# Designing a nanobody against a Microvirga DUF6894 domain

A surface that mixes greasy and acidic side chains poses an awkward problem. Hydrophobic groups favor burial, while carboxylates are costly to take out of water unless they gain a polar partner. The site studied here, on a DUF6894 domain-containing protein from Microvirga, presented both kinds across helix, strands and loops.

Target sequence: MPLFFFHIRGVRQELSRDELGLEFPDVQTVYHETFCAARDIAIELTACGRSPRGCTIEVMNAAGELVFELPFSEALDHQIHHLLRRFLQ

Starting nanobody (VHH): QVQLQESGGGLVQAGGSLRLSCAASGSISSNNRMGWYRQAPGKEREFVAAITSGGRTLYADSVKGRFTISRDNAKNTVYLQMNSLKPEDTAVYYCAVKLHISDYLGYWGQGTQVTVSS

Predicted complex (target, then binder):
Amino acid sequence: MPLFFFHIRGVRQELSRDELGLEFPDVQTVYHETFCAARDIAIELTACGRSPRGCTIEVMNAAGELVFELPFSEALDHQIHHLLRRFLQ
Amino acid sequence: QVQLQESGGGLVQAGGSLRLSCAASGSISSNNRMGWYRQAPGKEREFVAAITSGGRTLYADSVKGRFTISRDNAKNTVYLQMNSLKPEDTAVYYCAVKLHISDYLGYWGQGTQVTVSS
Repeated sequence: MPLFFFHIRGVRQELSRDELGLEFPDVQTVYHETFCAARDIAIELTACGRSPRGCTIEVMNAAGELVFELPFSEALDHQIHHLLRRFLQ
Repeated sequence: QVQLQESGGGLVQAGGSLRLSCAASGSISSNNRMGWYRQAPGKEREFVAAITSGGRTLYADSVKGRFTISRDNAKNTVYLQMNSLKPEDTAVYYCAVKLHISDYLGYWGQGTQVTVSS
């Protein structure tokens, strides 16, 4: 299965760098999982008094190429179905 | 929810070995990350080692060559073989499971004490 890396970037700094990666069967699955992660991380940041807006998850493949990015504002402001339709077009 | 149970801690002489185990139970994605962190008194919790469900590993520089992480996916159990132990390895060792695609959020065990006497 293809390997993907998930980096979390803040407004002025990197919040998390993924050196391990995870394997997924396809990009649609990765996008769905990334949406769920963005929402959960945003909830945790908000609970700690920090704004998730301006932060993003960057998804890279094993070649170091950007596959897609998901700003937390997109995950918070939209339903997954609307985002999937845009992504797949 | 996910519950984690660590075992294998104890008191050991410097140069000795211990093997930690951690079994995860509950609703866990098959595609996950498990790892070990440690916290000495008065210090912040620090990363020790991690392993993915696919078998990819990462170690802190301070433990490379002495510690080996492994897992049994069928049992959702992670192991830490600690060799050549030093007094500075003394800490509470915590098991973690990361349920999301990122390393940012997860569940933690209650910890197991490792004490290395000089």

Every structure and binding effect described here was predicted by computer, not measured. Residues are numbered sequentially along each chain, without an antibody numbering scheme.

In the starting model, the binder's CDR1 and CDR2 lay against the target loop from Asp18 to Glu23, while CDR3 reached the target's helix and nearby strand residues. In each round a script mutated the binder's parent sequence, meaning the best design so far. Mutations were carried forward only if they improved on it.

## Round 1: Asn32Ser + Tyr104Phe

The model suggested that Asn32Ser + Tyr104Phe left affinity lower than before. Binder Asn32 had only grazed target Leu22, and serine made no lasting contact. Phe104 kept the tyrosine's packing on target Ile8, Ile41 and Leu45 and added Leu15. However, binder Asn31 lost its hydrogen bond to the target's Glu23 backbone, and binder Leu58 left target Leu20. These indirect losses may have outweighed the added packing.

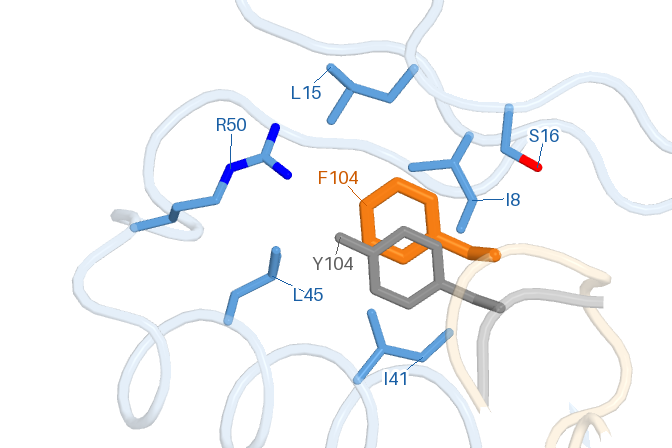
Tyr104Phe beside target Ile8, Leu15, Ile41 and Leu45, with the old side chain gray, the new one orange and target residues blue. Only one of the repeated predictions is pictured each time, with dashes for its possible hydrogen bonds; the text counts only contacts that most of the models share.

## Round 2: Arg33Tyr + Leu105Met

Arg33Tyr + Leu105Met lowered the binder's predicted affinity. Arg33 in CDR1 had formed a salt bridge with target Asp18 and packed on Leu22, whereas the uncharged tyrosine only brushed Gly21 and Leu22. In CDR3, Met105 gave up the leucine's packing on target Asp40, Ile41 and Glu44. The pose shifted, and new framework contacts with the target loop apparently did not compensate.

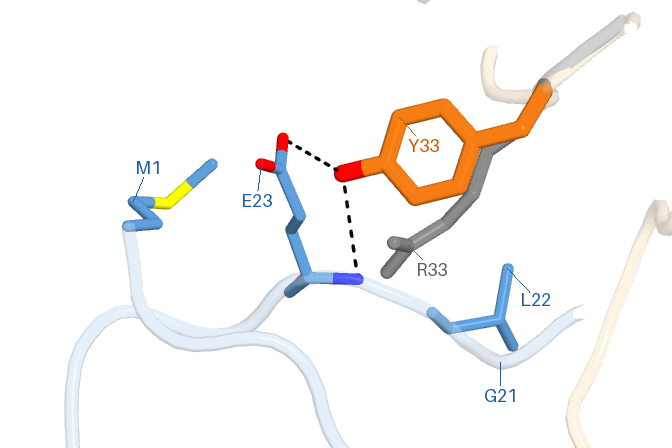
Arg33Tyr near target Gly21, Leu22 and Glu23, with the old binder laid onto the new pose.

## Round 3: Leu99Val

Variant Leu99Val showed essentially no change in computed affinity. Neither side chain at this CDR3 position touched the target consistently, which probably explains why shortening it mattered so little.

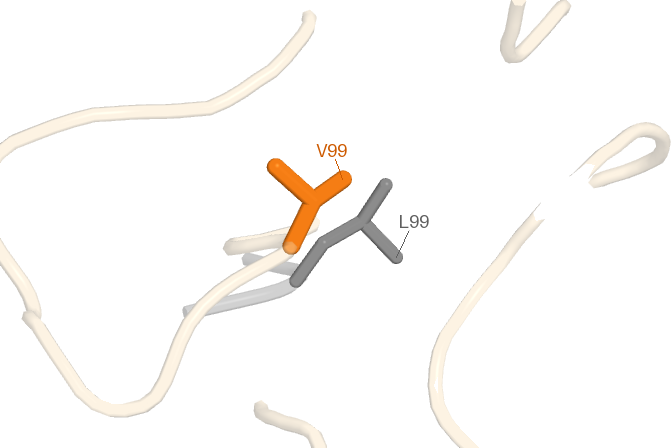
Leu99Val, with no target residue close enough to be drawn.

## Round 4: Arg56Gln + Leu105Phe

The modelled interface for Arg56Gln + Leu105Phe was likely worse than that of the parent sequence. Gln56 in CDR2 still packed on target Leu3 but lost the arginine's packing and backbone hydrogen bond at Leu20. The bulkier Phe105 exchanged target Asp40 for Leu45, and neighboring binder Tyr104 moved off target Ile41. Either disturbance could have been responsible.

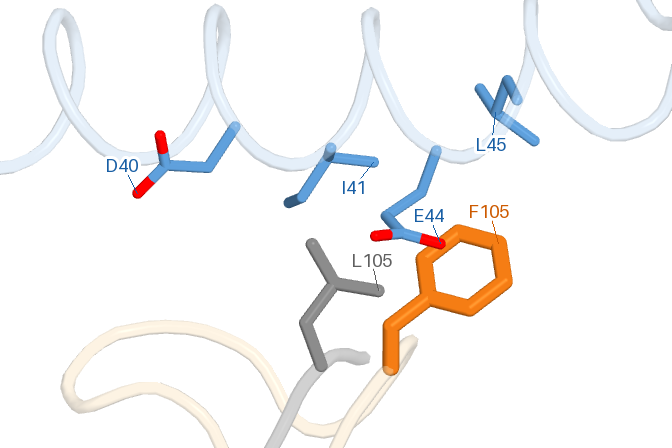
Leu105Phe beside target Asp40, Ile41, Glu44 and Leu45.

## Round 5: Leu58Gly

According to the model, Leu58Gly left affinity about where it was. Leu58 in CDR2 had packed on target Glu19 and Leu20, and glycine kept only a faint contact with Leu20. Binder Tyr104 also traded target Leu45 for Val11 and Arg12. The leucine's packing seemed dispensable, a reminder that a visible contact need not contribute much.

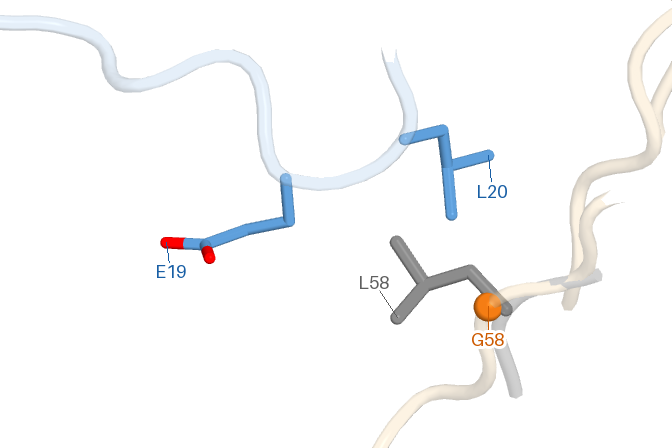
Leu58Gly beside target Glu19 and Leu20.

## Round 6: Asn31Asp + Arg33Lys

Asn31Asp + Arg33Lys cut predicted affinity sharply. Lys33 preserved the salt bridge to target Asp18, but Asp31 lost the asparagine's packing on target Leu22 and its hydrogen bond to the Glu23 backbone. Binder His100 also lost its hydrogen bond to target Asp40. An added carboxylate beside an acidic loop may have been costly, although the lysine could not be excluded as a cause.

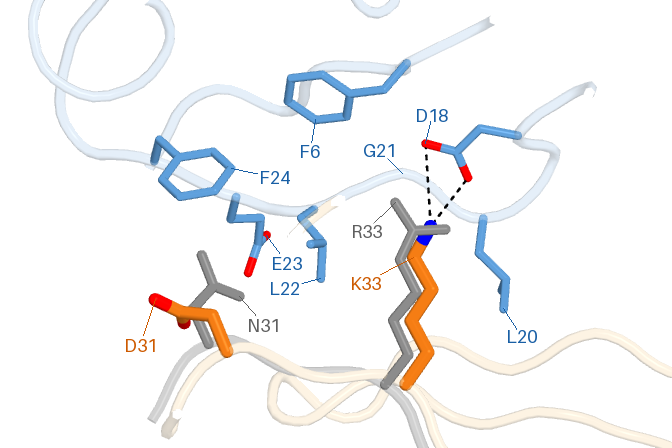
Asn31Asp + Arg33Lys near target Asp18, Leu20, Leu22, Glu23 and Phe24.

## Round 7: Asn31Lys

For variant Asn31Lys, the prediction was no appreciable change in affinity. Lysine kept the hydrogen bond to the target's Glu23 backbone and packed on Phe24 instead of Leu22. Preserving that bond may have mattered more than the size of the side chain, and the positive charge brought no evident benefit.

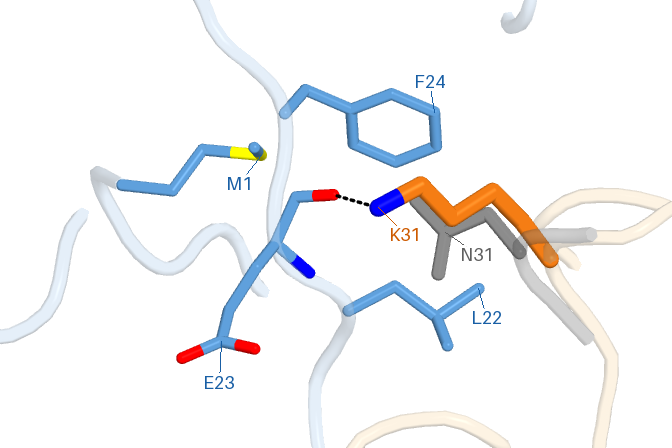
Asn31Lys beside target Leu22, Glu23 and Phe24.

## Round 8: Leu58Val + Tyr104Phe

Leu58Val + Tyr104Phe gave an interface predicted to be worse than the parent's. Val58 kept target Leu20 but lost Glu19, while Phe104 packed on the same target residues as tyrosine: Ile8, Ile41 and Leu45. Since glycine had been tolerated at binder position 58 and both Phe104 variants fared worse, suspicion fell on the missing hydroxyl. The contacts showed no role for it, however, and Tyr104Phe was never tested alone.

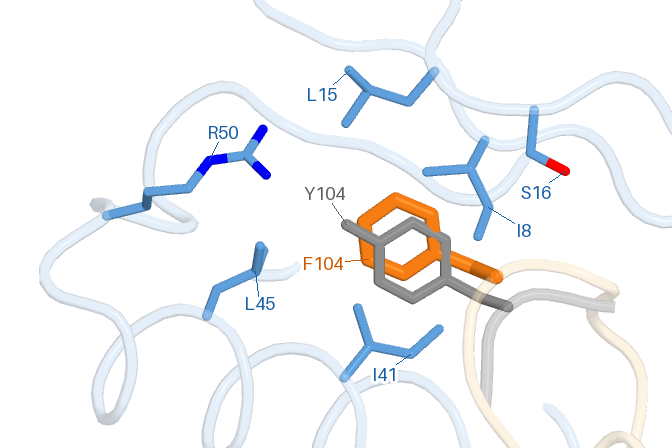
Tyr104Phe beside target Ile8, Ile41 and Leu45.

## Round 9: Asn31Thr + His100Asn

The model put affinity for Asn31Thr + His100Asn below that of the parent sequence. Thr31 lost the hydrogen bond to the target's Glu23 backbone and scarcely reached Leu22. Asn100 still packed on target Ala37 but lost the histidine's packing and hydrogen bond at Asp40. Each mutation removed a polar link, so their shares of the loss could not be separated.

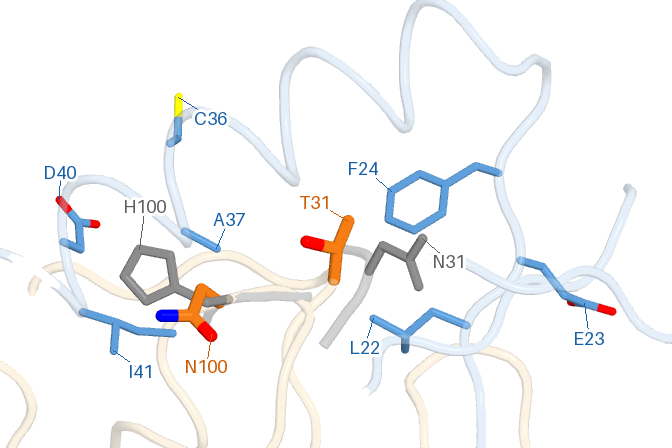
Asn31Thr + His100Asn near target Leu22, Glu23, Ala37 and Asp40.

## Round 10: Gly54Leu

Gly54Leu kept predicted affinity roughly unchanged. Gly54 in CDR2 had hardly touched target Glu23. Leucine packed against it, and binder Arg56 gained a salt bridge to the same glutamate. There was evidently room for a side chain, but the cost of shielding a carboxylate with hydrocarbon may have offset these gains.

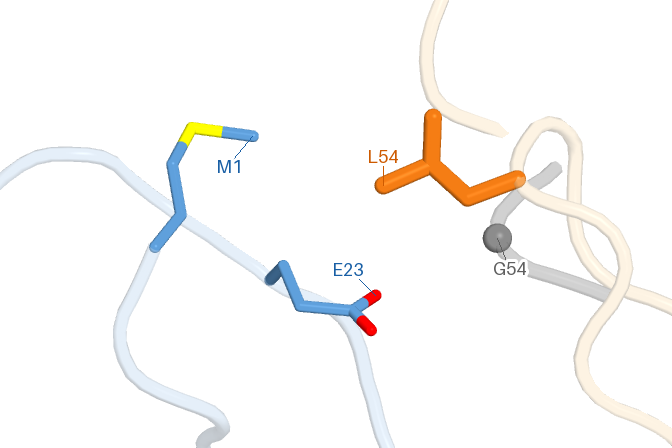
Gly54Leu beside target Met1 and Glu23.

## Round 11: Gly54Ser + Arg56Tyr

Variant Gly54Ser + Arg56Tyr showed a predicted gain in affinity. Ser54 formed a hydrogen bond to target Glu23, a natural use of a small hydroxyl beside an acid. Tyr56 kept the packing on target Leu3 but released Leu20.

The pose shifted, and binder Arg33 gave up its salt bridge to target Asp18, packing instead on Leu3 and Leu20 and hydrogen bonding to the Leu20 backbone. The gain could have come from either mutation or from the rearrangement. Both mutations entered the parent sequence.

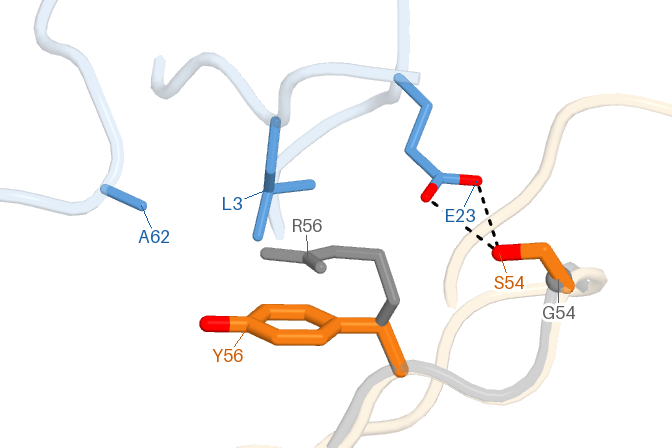
Gly54Ser + Arg56Tyr near target Leu3, Glu23 and Ala62, with the old binder laid onto the new pose.

## Round 12: Arg33Asn + Leu58Met

The modelled interface for Arg33Asn + Leu58Met was likely equal to that of the new parent. Asn33 lost the arginine's packing on target Leu3 but hydrogen bonded to the backbone of both Leu20 and Gly21. Met58 packed on target Leu3 and Phe5, where leucine had only skimmed Phe5 and Glu19. In this pose, backbone hydrogen bonding may have mattered more than charge at binder position 33, although the methionine could have masked a loss.

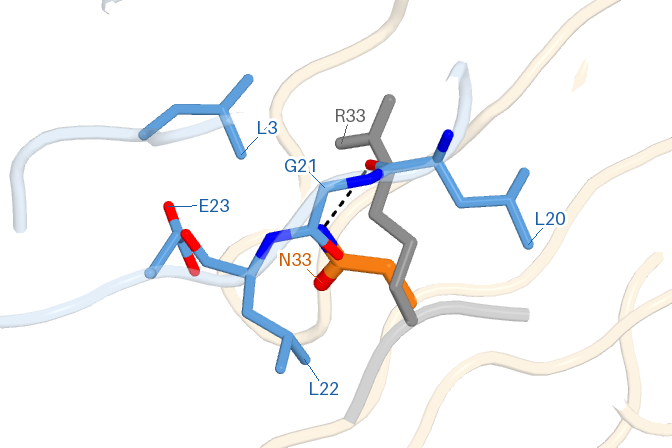
Arg33Asn beside target Leu3, Leu20 and Gly21.

## Round 13: Ile101Val

The model suggested that Ile101Val weakened binding. Ile101 in CDR3 had packed between target Phe6 and Phe24 and the helix residues Glu33 and Ala37. Valine, one carbon shorter, no longer reached Glu33. This single mutation suggested that the largely hydrophobic pocket needed to be well filled.

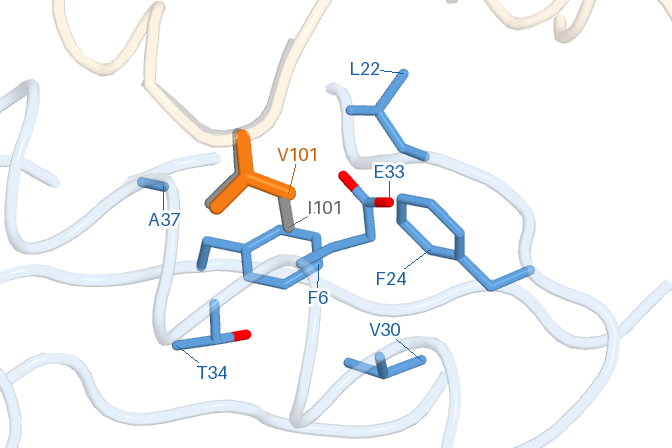
Ile101Val among target Phe6, Phe24, Glu33 and Ala37.

## Round 14: Leu99Val + Ile101Ser

Leu99Val + Ile101Ser lowered predicted affinity greatly. The complex could not be modelled with confidence, so no new contacts could be read. Binder Leu99 had only grazed target Leu22, and valine had been tolerated there in the earlier pose. The likelier cause was therefore Ser101, too small and polar to replace isoleucine against the target's Phe6 and Phe24.

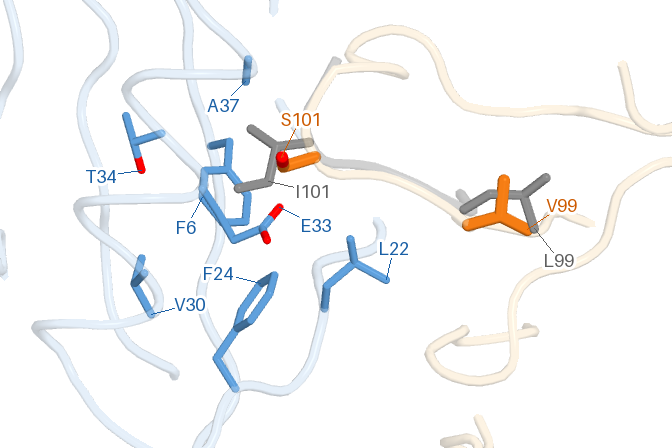
Leu99Val + Ile101Ser with target Phe6, Leu22, Phe24 and Ala37.

## Round 15: Tyr56Asp + Leu58Glu

For variant Tyr56Asp + Leu58Glu, the model predicted a gain in affinity. The local contacts did not explain it: Asp56 lost the tyrosine's packing on target Leu3 and sat near the like-charged Glu23, while Glu58 made only marginal contact with Leu3.

Elsewhere, binder framework Arg45 gained a salt bridge to target Glu19, and binder Tyr37 switched its hydrogen bond to that residue's backbone. Binder Ala96 also packed on target Leu20. The benefit may have come from this reseating on the loop. Both mutations were carried forward.

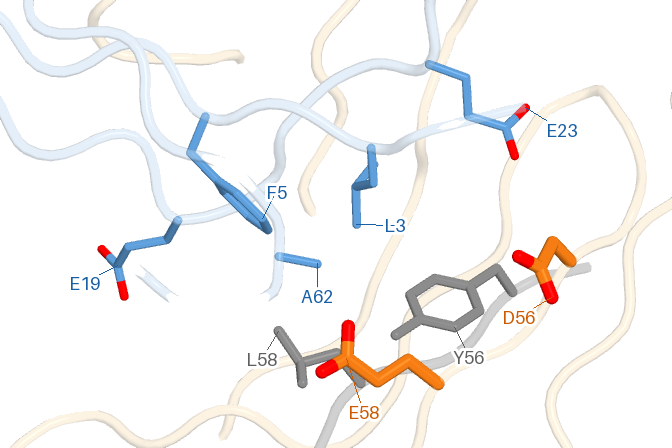
Tyr56Asp + Leu58Glu near target Leu3, Phe5, Glu19 and Glu23.

## Round 16: Ser102Glu

The computed interface for Ser102Glu was likely worse than that of the parent sequence. Ser102 in CDR3 had packed on target Ala37 and Ile41. Glutamate lost Ala37 and brought a negative charge close to target Asp40, while binder Tyr37 lost its packing on target Glu19. Repulsion and a poorer fit against the helix were both plausible causes.

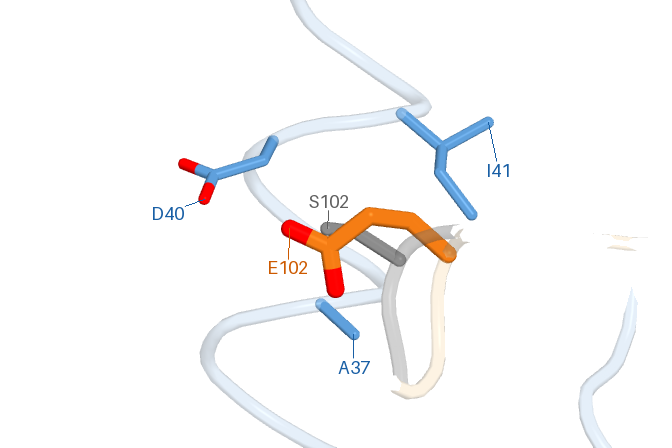
Ser102Glu beside target Ala37, Asp40 and Ile41.

## Round 17: His100Asn

The model suggested that His100Asn left affinity higher than before, and it joined the parent sequence. Both side chains merely brushed target Leu22, so the contacts offered no explanation. The same mutation had been part of a predicted loss in round 9, when histidine was hydrogen bonded to target Asp40. This parent no longer had that bond to lose, which may account for some of the difference.

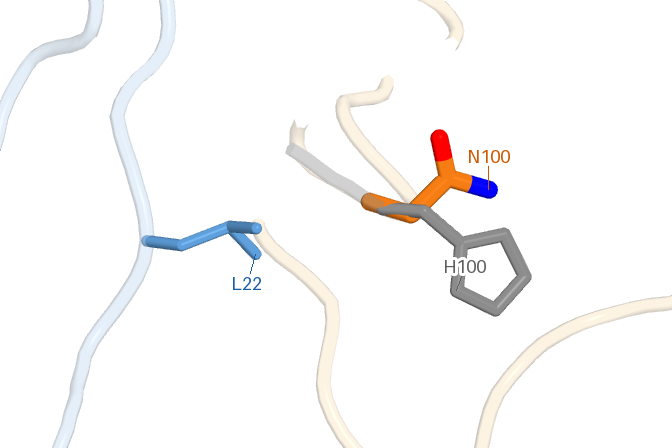
His100Asn near target Leu22.

## Round 18: Arg33Lys + Leu99Ser

Arg33Lys + Leu99Ser caused a large drop in predicted affinity. No reliable pose emerged. Binder Arg33 had packed on target Leu3 and Gly21 and hydrogen bonded to the Leu20 backbone, and lysine may have been unable to reproduce that geometry. Binder Leu99 had scarcely touched target Leu22, but serine might have altered the shape of CDR3. Both Lys33 variants fared far worse, though neither isolated the lysine.

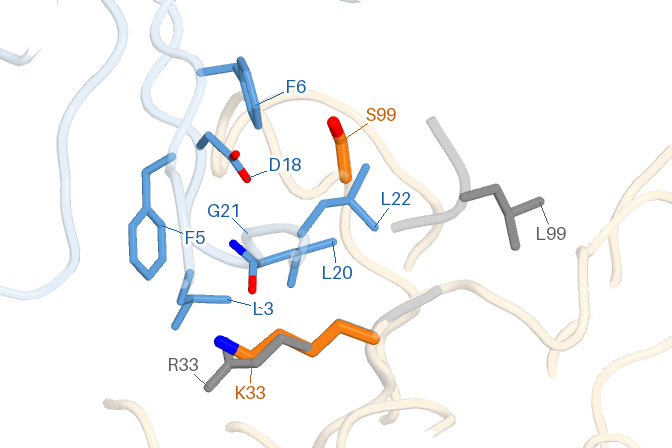
Arg33Lys + Leu99Ser near target Leu3, Leu20, Gly21 and Leu22, with the variant laid onto the earlier design's pose.

## The final design

The best design came from round 17 and differed from the start by Gly54Ser + Arg56Asp + Leu58Glu + His100Asn. Its interface was modelled with confidence and predicted to be far better than the starting one.

Final sequence: QVQLQESGGGLVQAGGSLRLSCAASGSISSNNRMGWYRQAPGKEREFVAAITSSGDTEYADSVKGRFTISRDNAKNTVYLQMNSLKPEDTAVYYCAVKLNISDYLGYWGQGTQVTVSS

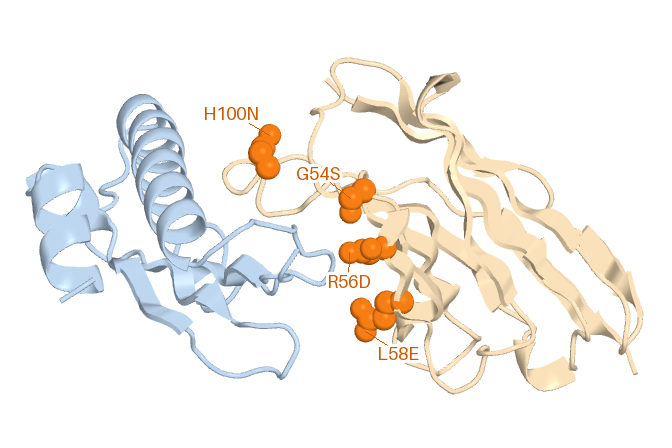
The final complex, with the target pale blue, the binder pale orange and the side chains that differ from the start as orange spheres.

## What the predictions favor at this site

The predictions favored a full-sized hydrophobic side chain at binder position 101, where isoleucine filled the pocket beside target Phe6, Phe24, Glu33 and Ala37. Binder Tyr104 covered target Ile8, Ser16 and Ile41, with weaker evidence for preferring it to phenylalanine.

The target's acidic loop called for well-placed polar partners. Binder Asn31 bonded to the target's Glu23 backbone and binder Arg33 to the Leu20 backbone, while the binder's Thr52 and Ser54 hydroxyls engaged target Glu23. Binder Lys98 and Arg45 paired with target Asp18 and Glu19, respectively, and framework Tyr37 and Trp108 packed on target Glu19 and Leu20. Several of these positions were never varied, so their importance rested on contacts alone.

The predictions argued against shrinking binder Ile101 or placing glutamate at binder position 102, near target Asp40. More tentatively, they disfavored lysine at binder position 33, replacing binder Leu105, and losing the backbone hydrogen bond from binder position 31. Acids were accepted together at binder positions 56 and 58, and asparagine was preferred at 100 in the later pose, so each mutation needed judging in the pose it would occupy.